Side-chain changes in a minibinder against adenylate cyclase

The target was adenylate cyclase, represented by this sequence: MTEATFMSFVPKAKCAKLRALLEAEPAETFRWRERRTFTGSEFYLTGPSSLVREAHEGIAVWLMRDERF

The starting design was an 87-residue minibinder: MSPEERARAEALKERNRNILRELLEYVNSPLLRAWVEAASSARGLAIVFRAVLARIKHDGAEEGEREIRRLAREFKRILREILRIEQ

In silico complex, binder last:
């Protein structure tokens, strides 16, 4: 099983929600850590490459969620 | 694209979100559930679909394999129609 690490930068306004979702995710799927910065956080996901690659892309979808503008 | 075509494409996207919700009954993932609700474009739906299938495969859920394949085929068929309408 090949492991990989992907980093997603998440703006400050969305960090708490993503953190809560990741904390609720079953731990056996992948590991994660957060490095907080002034404007947001870098979320590092490590685990099976197929899962973390898809998770990285899913975070991008979630960050670009179409707001009803 | 006509207003009628736009409305049909949006209805098909909602049908595909429902398929993803059904697929998610085979896994425990608050994260993936949140992503399904965030997916609003054909590309976003395709990304979430791949993530859901990757997770189902990783978990090794052998019960429901026929239903999972049926749902996946239906999702792909609907996604192709969405892309046809939006091109």
């Amino acid at each position: 099983m090949t492991e990989a690490t992907f980093m997603s930068f998440v703006p400050k306004a969305k960090c708490a929600k993503l953190r809560a979702l990741l904390e609720a995710e079953p731990a056996e799927t992948f590991r994660w850590r957060e490095r907080r910065t002034f404007t947001g956080s870098e979320f590092y996901l490590t685990g099976p490459s197929s899962l973390v690659r898809e998770a990285h892309e899913g975070i991008a979808v979630w960050l670009m969620r179409d707001e009803r503008f | 694209m006509s207003p009628e075509e736009r409305a049909r494409a949006e209805a098909l996207k909602e049908r595909n979100r429902n398929i993803l919700r059904e697929l998610l009954e085979y896994v425990n993932s608050p994260l993936l559930r949140a992503w399904v609700e965030a997916a609003s474009s054909a590309r976003g739906l395709a990304i979430v679909f791949r993530a859901v299938l990757a997770r189902i495969k990783h978990d090794g859920a052998e019960e429901g394999e026929r239903e999972i394949r049926r749902l996946a085929r239906e999702f792909k068929r609907i996604l192709r129609e969405i892309l046809r309408i939006e091109q």

All structures and binding outcomes described here were predicted by computation, and none was measured.

For the R50H+R55H mutant, predicted binding deteriorated sharply relative to the starting design, which remained the current lead. Binder Arg50 had formed salt bridges with target Glu54 and Glu57, while binder Arg55 had paired with target Glu25 and rested against Thr29. The mutant could not be placed reliably on the target. Histidine is shorter than arginine and mostly neutral, so lost charge pairing was a likely cause, although the two changes were not separated.

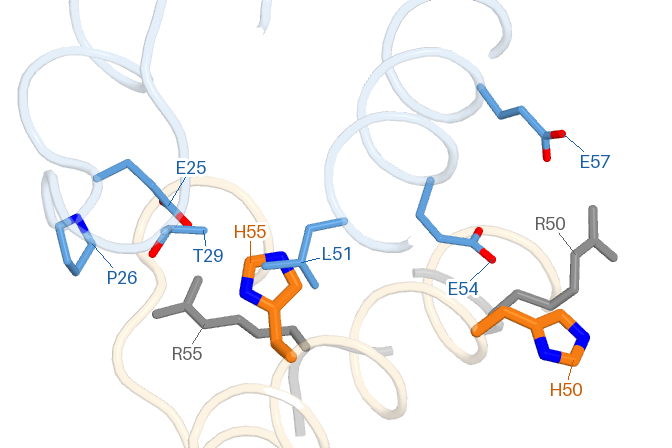
R50H+R55H near target Glu25, Glu54 and Glu57, with old side chains in gray, new ones in orange and target residues in blue. The close-ups each come from a single predicted structure, whose polar contacts are dashed; only those that persist from model to model count as bonds in the text.

The S40G+G44D mutant's modelled grip on the target was tighter than before, and it became the current lead. In a binder loop, Ser40 had only grazed target Asp66, and Gly40 made no consistent contact. In the binder's third helix, Asp44 lay against target Val61, which Gly44 had scarcely reached. This added packing may have helped, but the pair alone could not show which change mattered.

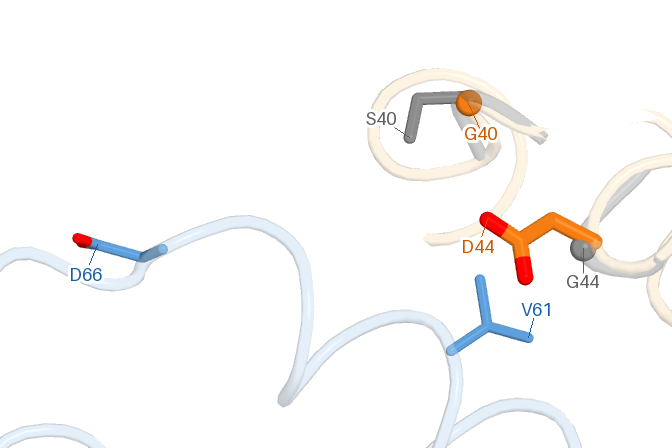
S40G+G44D with target Val61 and Asp66.

A51N was predicted to reduce affinity greatly and was dropped. Binder Ala51, in the third helix, had sat against target Glu54. Asparagine kept that contact and added hydrogen bonds to the same residue, including its backbone, so the contacts did not explain the loss. Burying a larger polar group there may have cost more than the bonds returned.

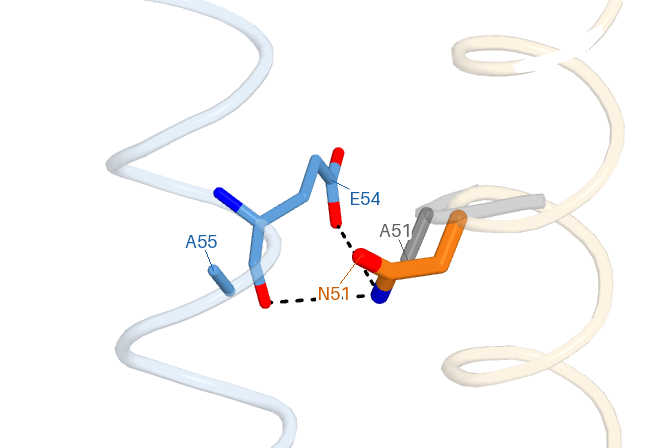
A51N with target Glu54 and Ala55.

The P30E mutant was expected to bind more strongly than the current lead and replaced it. Binder Pro30, at the start of the second helix, had leaned on target Ala24 and Glu25, whereas Glu30 only brushed target Leu21 and Glu25. Binder Asn28 also lost contact with target Pro26, and binder Leu31 lost its packing against target Leu22 and its backbone hydrogen bond to Glu25. These losses offered no explanation for the improvement.

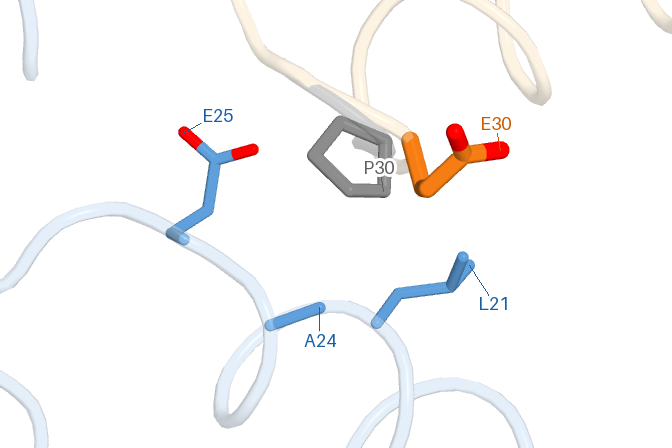
P30E with target Leu21, Ala24 and Glu25.

Given D44G, the binder was expected to fall short of the current lead, so Asp44 was retained. Returning to glycine reduced the packing against target Val61 to a glancing touch. Because binder Gly40 stayed in place, this reversal isolated a benefit from Asp44. That benefit could have come from the contact or from avoiding a flexible glycine in a helix.

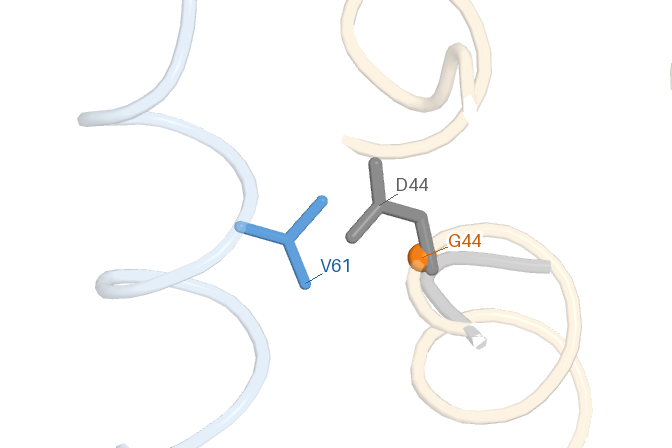
D44G with target Val61.

W35F was favorable for predicted binding and was carried forward. Binder Trp35, in the second helix, had covered target Ala55, Gly58, Ile59 and Trp62 and formed a hydrogen bond to the Gly58 backbone. Phe35 covered the same residues without that bond. New contacts joined binder Glu30 to target Ala24, binder Ala38 to target Val61, and binder Arg55 to target Leu51. The smaller ring may have let the binder settle closer around this nonpolar patch.

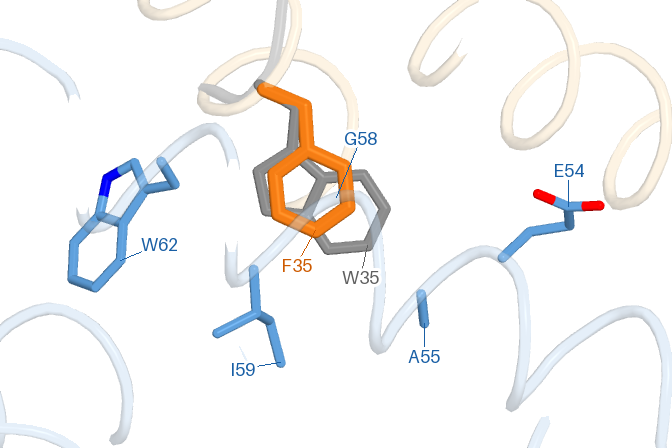
W35F with target Ala55, Gly58, Ile59 and Trp62.

With N28L+R50Q, computed binding worsened greatly, and neither change was kept. Binder Asn28, in a loop, had only skimmed target Glu25 and Pro26, whereas binder Arg50 had bridged target Glu54 and Glu57. No dependable bound arrangement emerged. Neutral glutamine cannot form those salt bridges, which suggested a cause, though a penalty from the leucine could not be excluded.

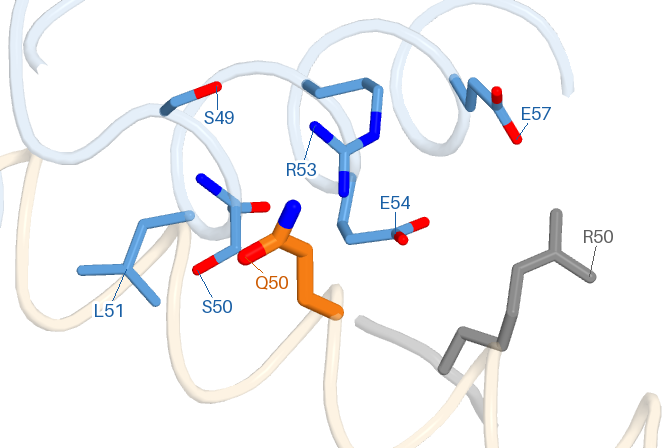
R50Q overlaid on the earlier design's pose, with target Arg53, Glu54 and Glu57.

The G40E mutant's predicted grip was neither appreciably tighter nor looser, and Gly40 stayed. That binder glycine had made only marginal contact with target Arg65. Glu40 formed a salt bridge with the arginine, and binder Glu37 gained a backbone hydrogen bond to it. Competition from water and the cost of ordering a loop may have offset these interactions.

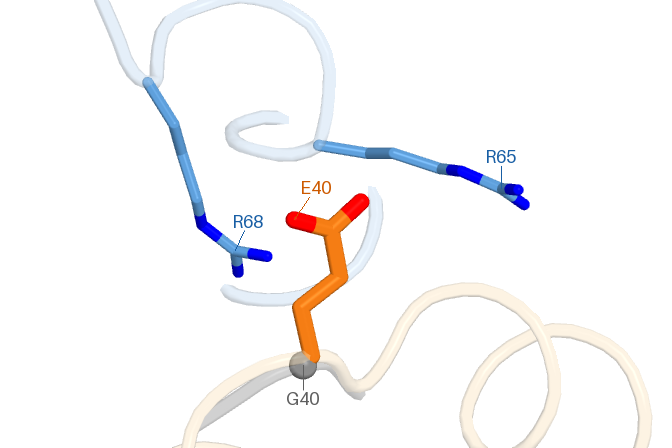
G40E with target Arg65 and Arg68.

I47T was approximately affinity-neutral in the modelled complex and was not adopted. In the binder's third helix, Thr47 rested on target Glu57 and Val61 as Ile47 had, and binder Ala54 gained packing against target Glu54. A smaller, more polar branched side chain apparently served about as well on this partly charged surface.

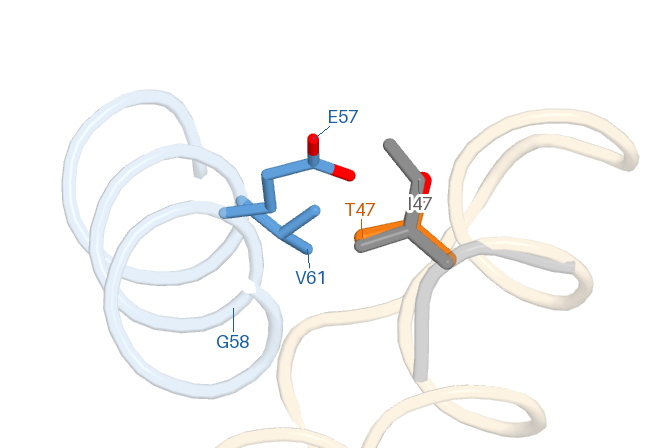
I47T with target Glu57, Gly58 and Val61.

The E37R+I47Y mutant was predicted to bind far more weakly than the current lead and was discarded. Binder Glu37, in the second helix, had just reached target Arg65, and binder Ile47 had lain against target Glu57 and Val61. The mutant's position on the target was uncertain. Binder Arg37 might have repelled target Arg65, the tyrosine might have been too bulky, or both.

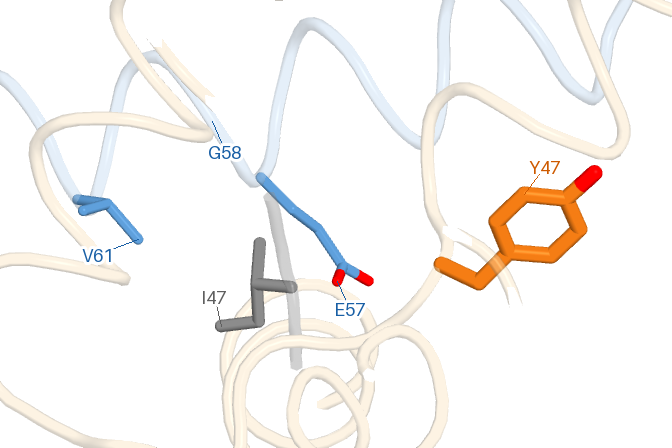
I47Y overlaid on the earlier design's pose, with target Glu57, Gly58 and Val61.

Given L31M, the binder was expected roughly to equal the current lead, which was retained. In the binder's second helix, Met31 preserved the leucine's contacts with target Leu21 and Glu25 and extended to target Phe30. Binder Phe35, however, lost its packing against target Ala55, so the longer side chain may simply have traded contacts.

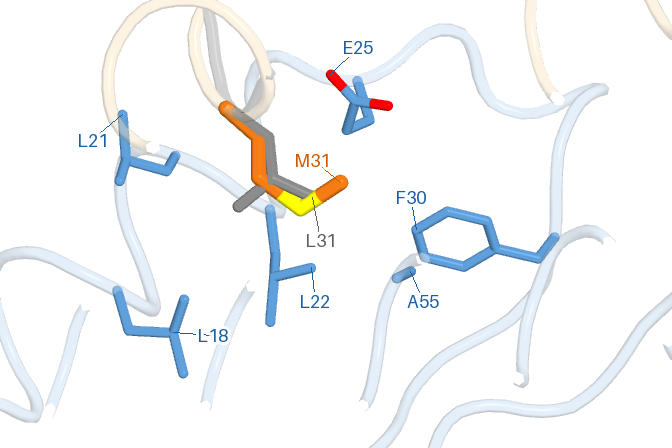
L31M with target Leu21, Glu25, Phe30 and Ala55.

L31I was essentially neutral for predicted binding, and Leu31 stayed. Binder Ile31 kept the contacts with target Leu21 and Glu25 and added Leu22, while binder Phe35 again lost its packing against target Ala55. Position 31 thus appeared to accept nonpolar side chains of similar size but different shape.

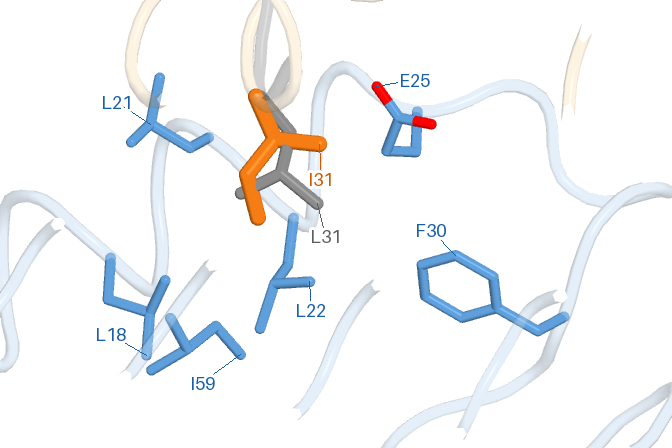
L31I with target Leu21, Leu22 and Glu25.

For the A39F+R55V mutant, modelled binding deteriorated severely, and the pair was rejected. Binder Ala39, in a loop, had lightly touched target Val61 and Arg65. Binder Arg55 had paired with target Glu25 and lain along Thr29 and Leu51. No reliable complex was obtained. Valine lacks the reach and polarity to replace that arginine, and phenylalanine may have crowded the loop, so either could have been responsible.

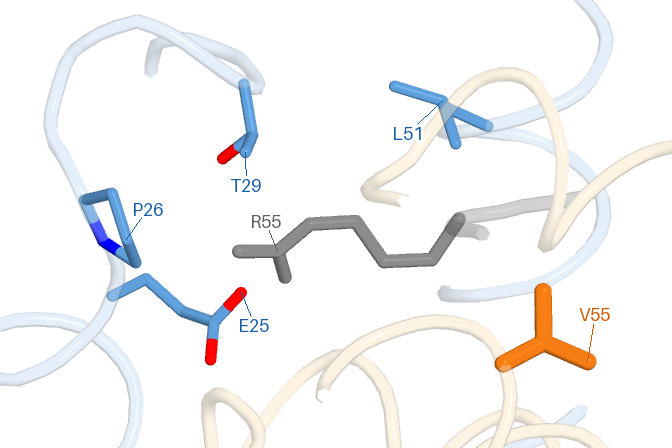
R55V overlaid on the earlier design's pose, with target Glu25, Thr29 and Leu51.

The A54N mutant's computed grip was much looser than before, and the change was dropped. Binder Ala54, in the third helix, had grazed target Ser50, Leu51 and Glu54. Asn54 held no lasting contact, and the binder shifted on the target. Despite its faint contacts, the alanine may have occupied a space that could not accommodate a larger polar group.

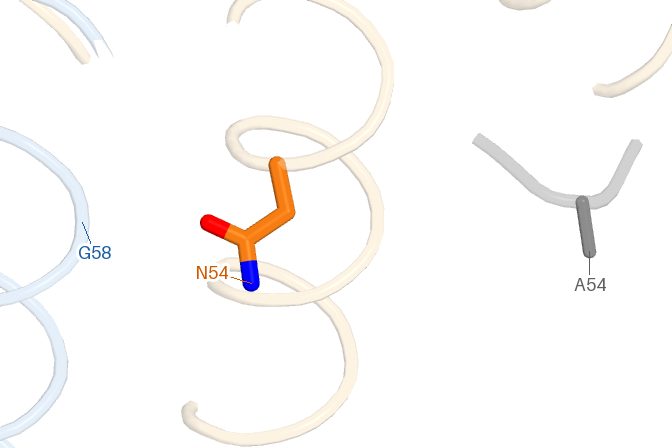
A54N with target Gly58, the earlier binder overlaid on the mutant's pose.

A39L+A51E greatly reduced predicted affinity and was not kept. Binder Ala39 had bordered target Val61 and Arg65, and binder Ala51 had pressed against target Glu54. The mutant had no well-defined binding position. Glutamate at binder position 51 would have put bulk and negative charge beside an acidic residue. That reading agreed with the A51N result, although the leucine may also have contributed.

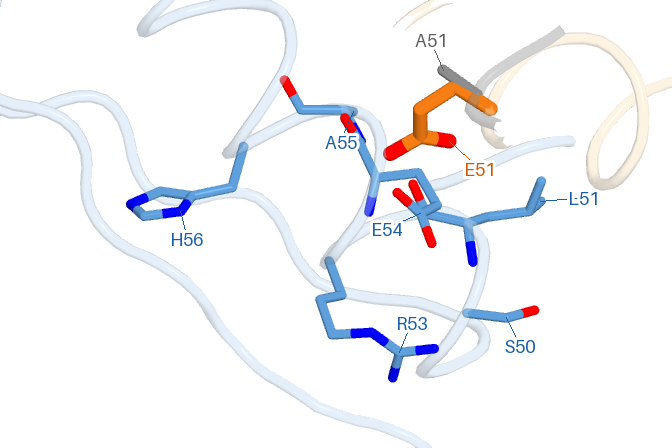
A51E overlaid on the earlier design's pose, with target Leu51, Glu54 and Ala55.

The R55Y mutant was expected to bind on par with the current lead, which kept Arg55. Binder Tyr55 replaced the salt bridge to target Glu25 with a hydrogen bond and packing, while maintaining contact with target Thr29 and Leu51. Binder Ala54 also settled against target Glu54. Positive charge therefore seemed dispensable here when a large side chain with a polar tip took its place.

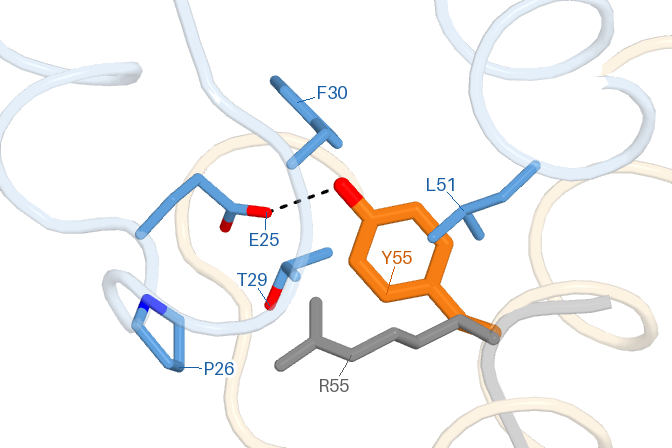
R55Y with target Glu25, Thr29 and Leu51.

With V48A, the binder was predicted to roughly match the current lead and did not replace it. Binder Val48, in the third helix, had scarcely met target Val61, and Ala48 made no persistent contact. Binder Phe35 lost its packing against target Trp62, apparently at little net cost.

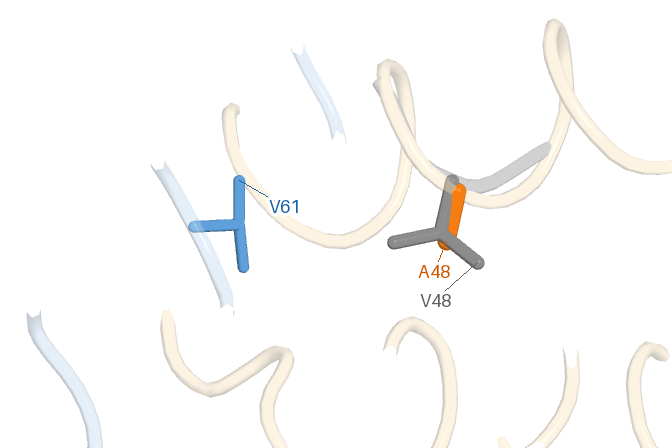
V48A with target Val61.

F35R was highly unfavorable for predicted binding and was rejected. Binder Phe35 had covered target Ala55, Gly58, Ile59 and Trp62, whereas the arginine mutant could not be positioned with confidence. A flexible, charged side chain was presumably a poor match for a nonpolar patch that had accepted both aromatic residues.

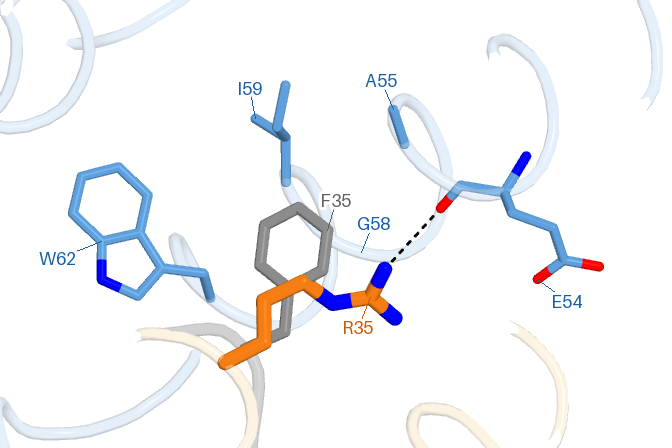
F35R with target Ala55, Gly58, Ile59 and Trp62.

The best design carried P30E+W35F+S40G+G44D. It was predicted to bind far better than the starting design, and its interface was modelled with confidence.

Its sequence was: MSPEERARAEALKERNRNILRELLEYVNSELLRAFVEAAGSARDLAIVFRAVLARIKHDGAEEGEREIRRLAREFKRILREILRIEQ

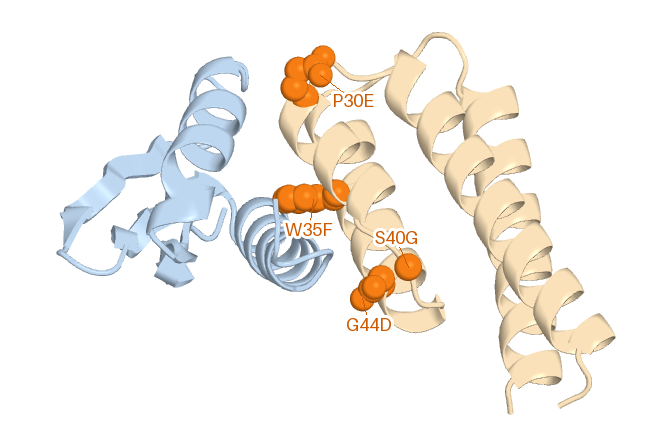
The final complex, with the target in pale blue, the binder in pale orange and side chains that differ from the start as orange spheres.

Overall, the predictions favored a binder that combined nonpolar packing with polar partners for the target's glutamates. On the binder's second helix, they favored an aromatic residue at position 35, phenylalanine over tryptophan, against target Ala55, Gly58, Ile59 and Trp62. Leucine, isoleucine or methionine suited binder position 31, beside target Leu21. Glutamate was preferred to proline at binder position 30, for reasons the contacts left unclear.

On the binder's third helix, the predictions favored Asp44 over glycine against target Val61, isoleucine or threonine at position 47, Arg50 opposite target Glu54 and Glu57, and arginine or tyrosine at position 55 to reach target Glu25. Alanine was preferred at binder positions 51 and 54. The clearest changes to avoid were asparagine at either of those sites and arginine at position 35. Replacing binder Arg50, or introducing Tyr47, Glu51, His55 or Val55, also accompanied large predicted losses, though only in paired changes. Extra hydrogen bonds or salt bridges did not by themselves ensure better predicted binding.